The chemical problem on this ABM domain-containing protein was that greasy side chains sat among arginines, lysines and acidic loop residues. A binder had to cover the nonpolar surface without leaving nearby charges buried and unpaired.

Target: MTYVSISALAFPRGIEAEIEKRFAERKKAVDAAPGFESFELLRPVEGEDRYLVVTRWDSQANYEKWDATRNPDAHTEDSKRGMSVEVSGFELVQHDE

Starting design, an 87-residue minibinder: KILFGIDVDNLTDAEARRLGRIEKRLQRQVNRQNRKIDRVEARAEAAGADTPAAKRRFDRQVAPYERVINRLALQIFDVKLALGGLN

Folding the sequences together gives this model.
Amino acid sequence: MTYVSISALAFPRGIEAEIEKRFAERKKAVDAAPGFESFELLRPVEGEDRYLVVTRWDSQANYEKWDATRNPDAHTEDSKRGMSVEVSGFELVQHDE
Amino acid sequence: KILFGIDVDNLTDAEARRLGRIEKRLQRQVNRQNRKIDRVEARAEAAGADTPAAKRRFDRQVAPYERVINRLALQIFDVKLALGGLN
């Protein structure tokens, strides 16, 4: 079952252009991970104030394998008024075309 | 690309651990700025004024700390991207 990981990224205001430039120039290491399907970056417009990094995987197991192999020092640490990251996972239960 | 003297396109395990320690140091610097802003907030609340002039004074007082936080946030973001923590 398709697994969706969503990282909600909070940043201080006023650095949006710098954030988007860095994502556009990022090393795309995840693209080589087994079971990886897609990467999307969403800019907030309304209802949510955080950027969303959305990745889709062919299974939760393949996501977890990739997550376990990436650098353990990549763990997120929340910061008041600074940068914070909240990670959520979902199963795709309905997809209509 | 070089980040804190490290070539992030060819990271060794030791360099990745060093970047992790650098991120923790940057977070501690953010925490210090937050405490400075918290003290300005406490003084403004104790003064009890909720006027446009009081808000402008508050904004001027916290602006230097906010600028430092913005710079630190971009540095932390650079480290997280280099370590693969955002994708």

Nothing was measured in a lab: the structures were computed, and so was the call on each effect. Each mutant was built on and compared with the best design so far, called the reference.

## Mutant 1: D9N, N34V, L74Y

The binder's loop residue Asp9 grazed target Lys27. On helix 1, Asn34 hydrogen-bonded to target Lys80 and Arg81, and on helix 2, Leu74 lay against target Ile15, Glu18 and Arg22. Together, the edits were expected to weaken the complex.

Asn9 gained a backbone hydrogen bond to target Lys27, but Val34 only rested on Arg81 and Tyr74 only on Ile15. The binder's Asp38 also lost its salt bridges. These losses probably mattered, though no edit could be singled out.

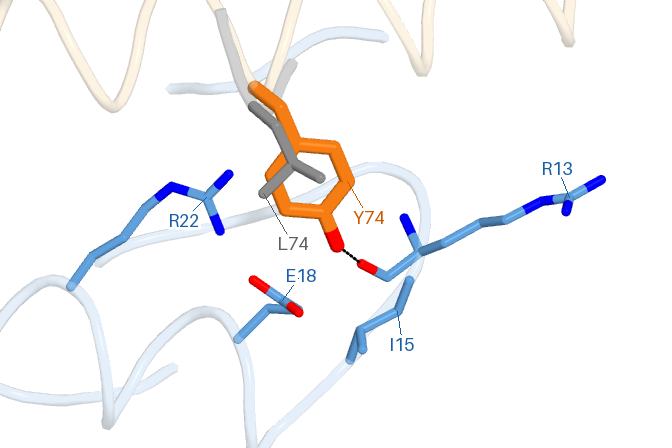
L74Y, with the old side chain gray, the new one orange, and target Arg13, Ile15, Glu18 and Arg22 blue. Only one of the repeated predictions is pictured each time, with dashes for its possible hydrogen bonds; the text counts only contacts that most of the models share.

## Mutant 2: D78S

Asp78, on binder helix 2, formed a salt bridge with target Arg22. With D78S introduced, predicted binding held steady.

Serine hydrogen-bonded to the same arginine, which apparently sufficed in this background. The starting design remained the reference.

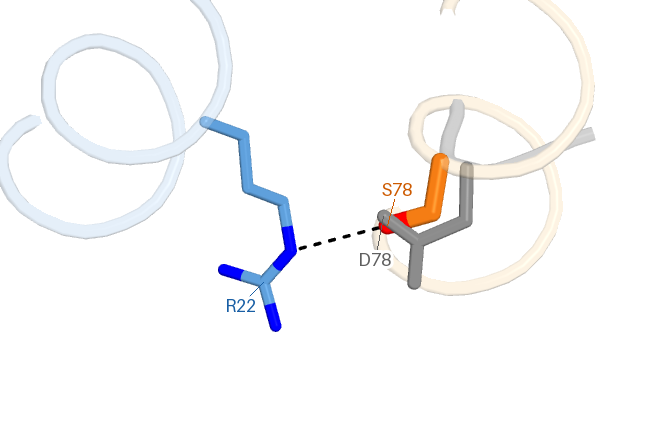
D78S beside target Arg22.

## Mutant 3: L81R

Leu81, further along binder helix 2, lay against target Arg22 and Phe23. The mutant showed modelled binding on par with the reference and was not kept.

Arg81 lost the phenylalanine contact and brought like charge near target Arg22, but hydrogen-bonded to that residue's backbone. Gain and cost may have cancelled.

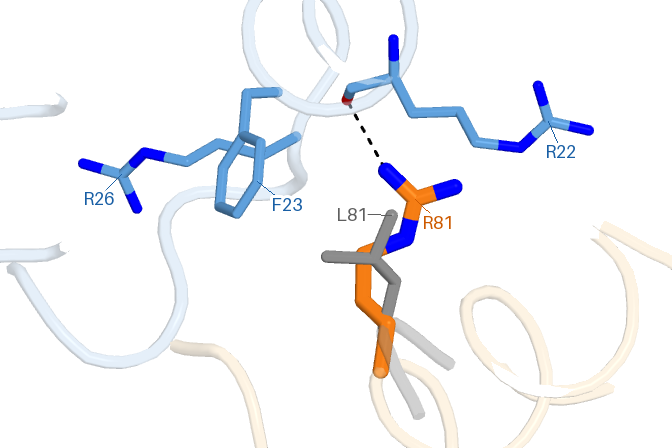
L81R with target Arg22, Phe23 and Arg26.

## Mutant 4: L83A

Leu83, near the end of binder helix 2, touched target Asn71 and Asp73. Set against the reference, the mutant was predicted to be an equivalent binder.

Alanine only brushed target Arg70 and Asn71, suggesting that leucine had earned little on this polar loop. The edit was dropped.

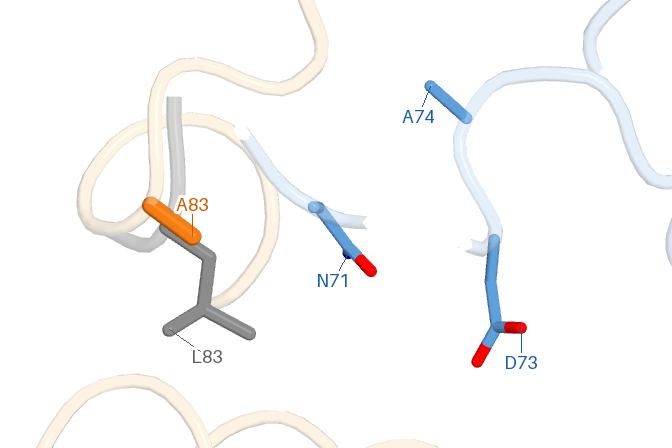
L83A with target Asn71, Asp73 and Ala74.

## Mutant 5: N34H

This edit replaced the binder asparagine that hydrogen-bonded to target Lys80 and Arg81. With histidine there, the complex was computed to be more stable, and N34H entered the reference.

His34 rested on target Arg81 and bonded to its backbone. Salt bridges from binder Asp38 to target Lys80 and from binder Glu41 to target Arg81 disappeared. Meanwhile, binder Gln27 and Ile76 reached target Met83, and binder Ile69 reached target Pro12. The gain may have come from this reseating.

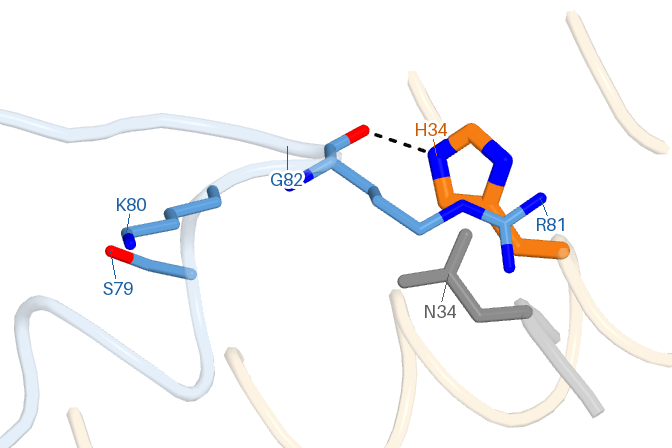
N34H with target Ser79, Lys80, Arg81 and Gly82.

## Mutant 6: N31L

Asn31, on binder helix 1, hydrogen-bonded to the backbone of target Asp78. Once N31L was introduced, predicted binding became weaker.

Leucine found no lasting contact. Its side chain cannot hydrogen-bond, so it probably gave up a useful link for nothing.

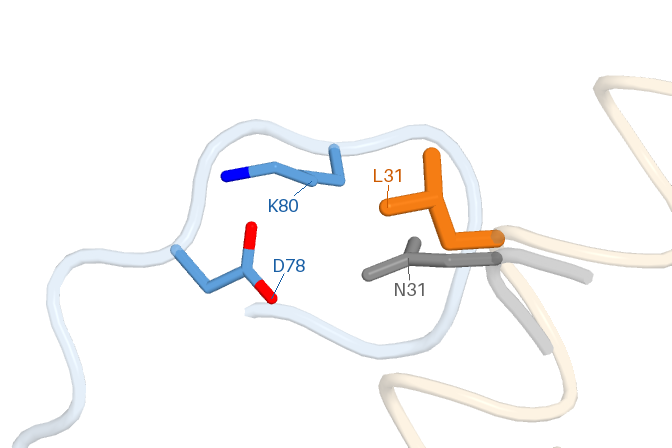
N31L with target Asp78 and Lys80.

## Mutant 7: I69L, N70V, F77R

On binder helix 2, Ile69 touched target Pro12, Asn70 touched target Ile15, and Phe77 sat among target Ile19, Arg22, Phe23 and Met83. The combination was expected to weaken the complex greatly.

The mutant could not be placed reliably on the target, so its contacts were unknown. Forcing a charge into a greasy pocket beside another arginine was a plausible cause, but F77R was not tested alone.

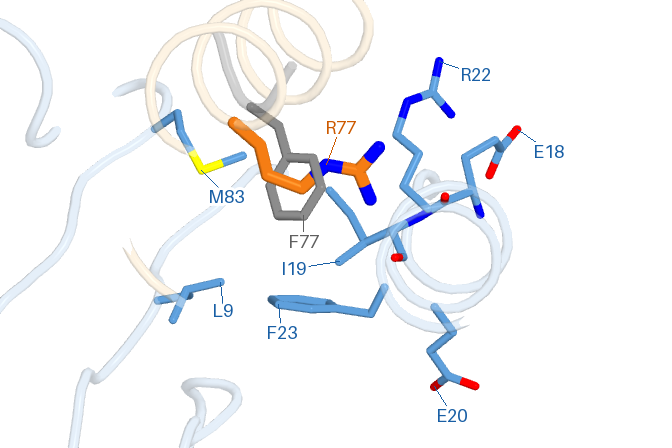
F77R laid onto the reference pose, with target Leu9, Ile19, Arg22, Phe23 and Met83.

## Mutant 8: D78S

The binder's Asp78 still paired with target Arg22, now in the His34 background. Introducing serine here gave far looser predicted binding.

Ser78 again hydrogen-bonded to the arginine, but binder Gln27 lost target Met83, Ile69 lost Pro12, and Leu74 lost Ile19. With other salt bridges already gone, this pose may have depended more on the Asp78 charge. An edit's effect in one background was a poor guide to the next.

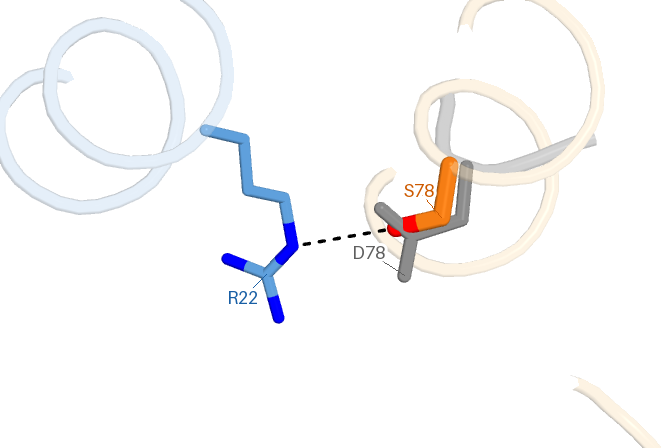
D78S in the His34 background, beside target Arg22.

## Mutant 9: K24Q, N31H, N70D

The binder's Lys24, on helix 1, lay against target His75, while Asn31 bonded to the backbone of target Asp78 and Asn70 touched target Ile15. The mutant showed weaker modelled binding than the reference.

Gln24 added a hydrogen bond to His75 and Asp70 kept the Ile15 contact, but His31 had no stable partner. That echoed N31L, although an acid beside isoleucine could also have contributed.

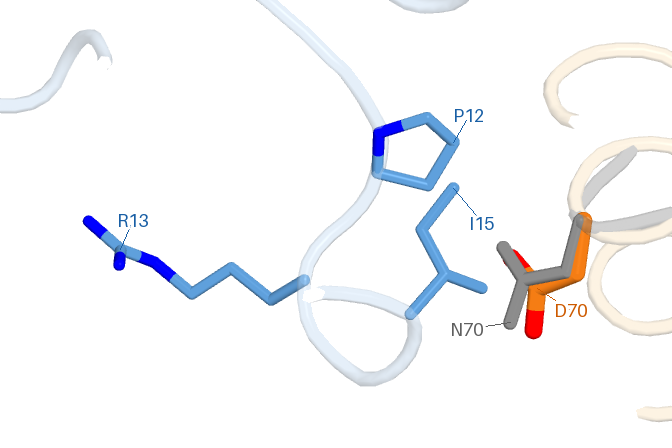
N70D with target Pro12, Arg13 and Ile15.

## Mutant 10: L81V

In this reference, the binder's Leu81 only skimmed target Arg22. The valine mutant was predicted to bind equivalently and was not kept.

Val81 made no persistent contact, but there had apparently been little to lose.

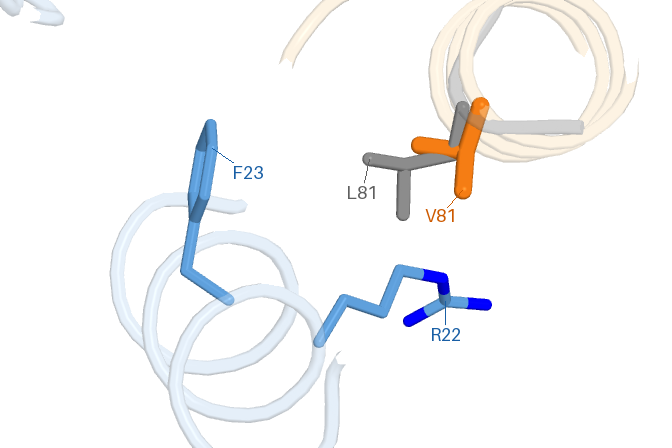
L81V with target Arg22 and Phe23.

## Mutant 11: E23A, I69V, F77W

Glu23, on binder helix 1, sat near the like charge of target Asp73. The binder's Ile69 touched target Pro12, and Phe77 occupied the pocket around target Ile19 and Phe23. With these edits, the complex was computed to be much less stable.

Ala23 left the interface and Val69 kept Pro12. Trp77 reached target Leu9 and Phe11 but lost Arg22 and Met83, and binder Lys80 lost target Met83 and Val85. The larger ring may have displaced its neighbours, though its effect was not isolated.

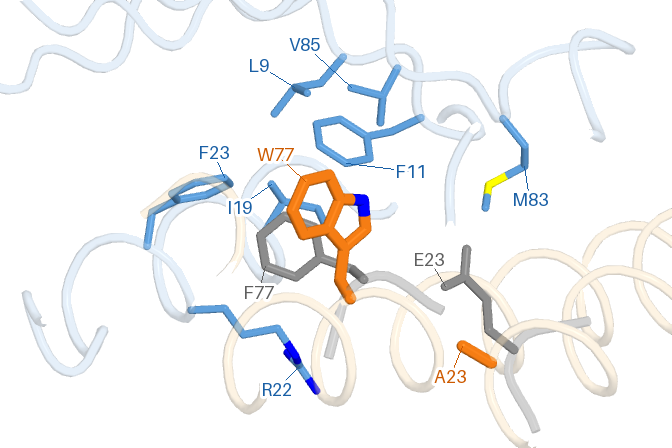
F77W and E23A, with target Leu9, Phe11, Ile19, Arg22, Phe23, Met83 and Val85.

## Mutant 12: E23L, N70F, L81R

The binder's Glu23 lay near target Asp73, Asn70 touched target Ile15, and Leu81 grazed target Arg22. Once all three were changed, the binder was predicted to be weaker.

Leu23 met target Ala74, Phe70 covered Gly14 and Ile15, and Arg81 bonded to the Arg22 backbone. Elsewhere, binder Lys80 lost target Val85 and binder Leu86 lost target Phe23. With gains alongside losses, the contacts did not clearly explain the decline.

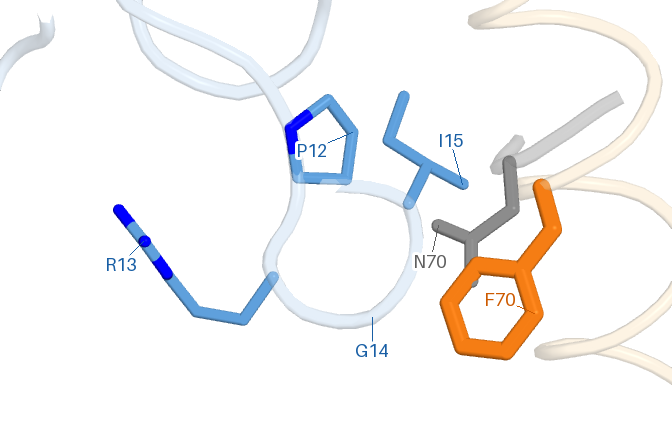
N70F with target Pro12, Arg13, Gly14 and Ile15.

## Mutant 13: F77L

The binder's Phe77 was nestled among target Ile19, Arg22, Phe23 and Met83. F77L was expected to strengthen the complex, and it joined N34H in the reference.

Leucine kept the first three contacts and traded Met83 for Phe11. Binder Asn70 reached target Pro12, and binder Val8 gained a backbone hydrogen bond to target Lys27. A smaller, still nonpolar side chain probably let the helix settle better.

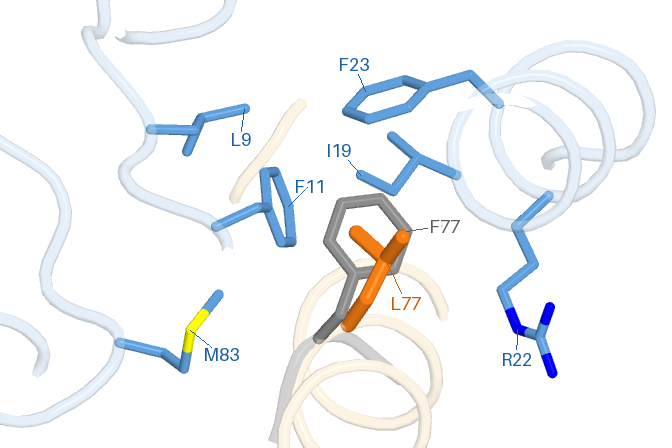
F77L with target Leu9, Phe11, Ile19, Arg22, Phe23 and Met83.

## Mutant 14: N87D

The binder's C-terminal Asn87 lay against target Val30, Phe39, Thr55 and Trp66, hydrogen-bonding to Trp66 and Arg26. Introducing aspartate left predicted binding steady, so the reference stood.

Asp87 formed a salt bridge with Arg26 but let go of Thr55 and Trp66, seemingly an even trade.

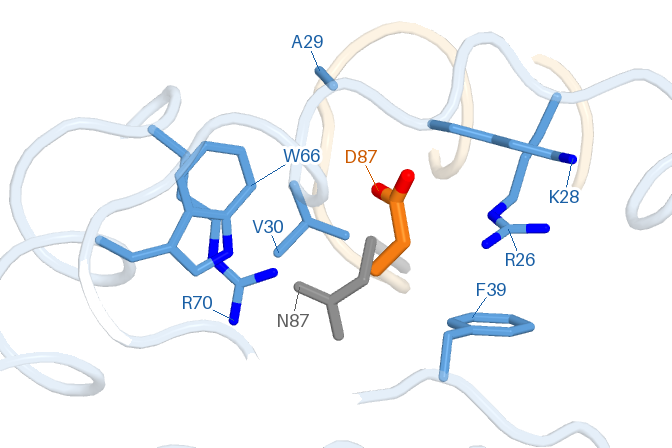
N87D with target Arg26, Val30, Phe39, Trp66 and Arg70.

## Mutant 15: I69V, A73K, L74F

On binder helix 2, Ile69 and Ala73 both touched target Pro12, while Leu74 lay against target Ile15, Glu18 and Arg22. The mutant showed far weaker modelled binding than the reference.

Lys73 reached the target's Ala10 backbone and Met83, and Phe74 added Ile19. However, binder positions 69, 70 and 73 all lost Pro12. Extra bulk may have pushed the helix off that loop, though the blame could not be divided.

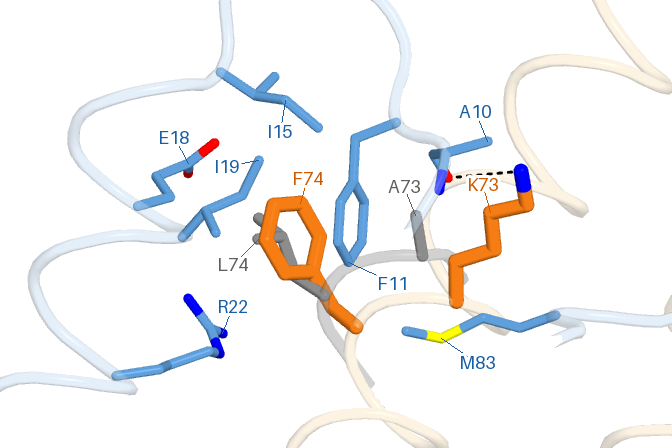
L74F and A73K, with target Ala10, Ile15, Glu18, Ile19, Arg22 and Met83.

## Mutant 16: Q27F, H34N, G85D

The binder's Gln27 bonded to the backbone of target Met83, His34 rested on target Arg81, and Gly85, in the tail, made a backbone hydrogen bond to target Arg70. Set against the reference, this mutant was predicted to be a stronger binder, and all three edits were carried forward.

Phe27 lay across target Glu77, Asp78 and Ser79. The restored Asn34 regained its bonds to target Lys80 and Arg81, and binder Asp38 paired with Lys80 again. Asp85 kept the Arg70 bond, added a backbone bond to target His75 and touched Ala74. Broader coverage of this long loop probably helped, but no edit could claim sole credit.

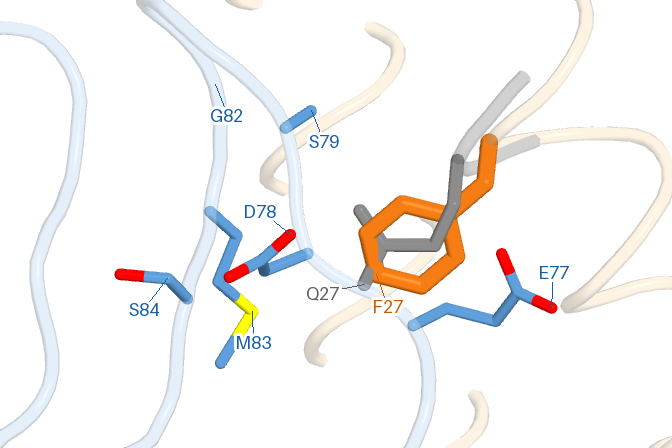
Q27F with target Glu77, Asp78, Ser79, Gly82, Met83 and Ser84.

## Mutant 17: E41R, I76L, L81D

Glu41, on binder helix 1, formed a salt bridge with target Arg81. The binder's Ile76 touched target Met83, and Leu81 lay against target Arg22, Phe23 and Arg26. With these edits, the complex was computed to be less stable.

Arg41 put like charge beside target Arg81, and binder Asn34 lost target Lys80. Leu76 kept Met83, while Asp81 touched target Arg26 and bonded to the Lys27 backbone but left Arg22 and Phe23. Charge reversal and lost nonpolar contact were both plausible causes.

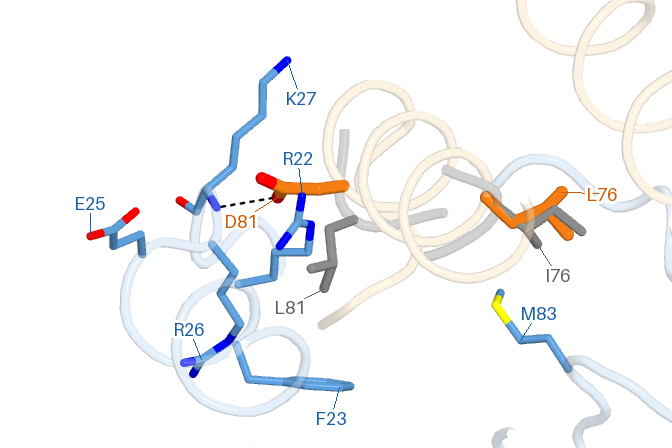
L81D and I76L, with target Arg22, Phe23, Arg26, Lys27 and Met83.

## What this target wanted

Mutant 16 was the best design overall, with a confidently modelled interface and far better predicted binding than the start. Its net edits were Q27F, F77L and G85D.

Final design: KILFGIDVDNLTDAEARRLGRIEKRLFRQVNRQNRKIDRVEARAEAAGADTPAAKRRFDRQVAPYERVINRLALQILDVKLALGDLN

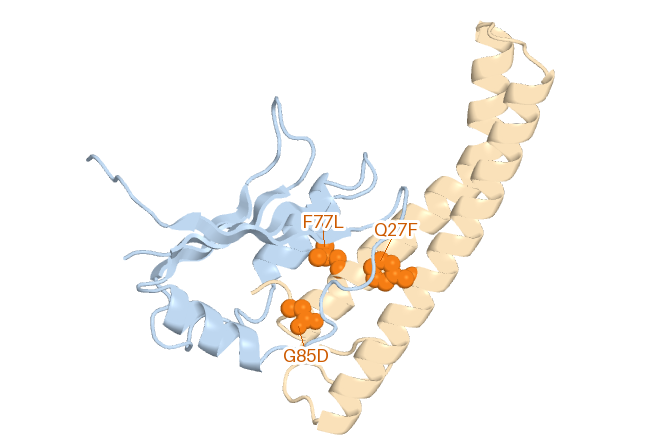
The final complex, with the target pale blue, the binder pale orange, and side chains that differ from the start as orange spheres.

The predictions favored a medium-sized nonpolar residue at binder position 77, where leucine beat phenylalanine in the pocket of target Phe11, Ile19 and Phe23. Nearby, the best design kept Ala73 against target Pro12, Leu74 against target Ile15, and Asp78 paired with target Arg22. Along the target loop from Glu77 to Arg81, the favored binder set was aromatic Phe27, hydrogen-bonding Asn31 and Asn34, and acidic Asp38 and Glu41, although histidine at 34 had done better in the starting background. In the tail, Asp85 and Asn87 supplied backbone hydrogen bonds.

Binder positions 81, 83 and 87 tolerated the single edits tried. The predictions argued against removing the hydrogen bond at 31 or assuming the charge at 78 was dispensable. More tentatively, since the evidence came from combined edits, they disfavored arginine or tryptophan at 77, added bulk at 73 and 74, and a positive charge facing the target's Arg81.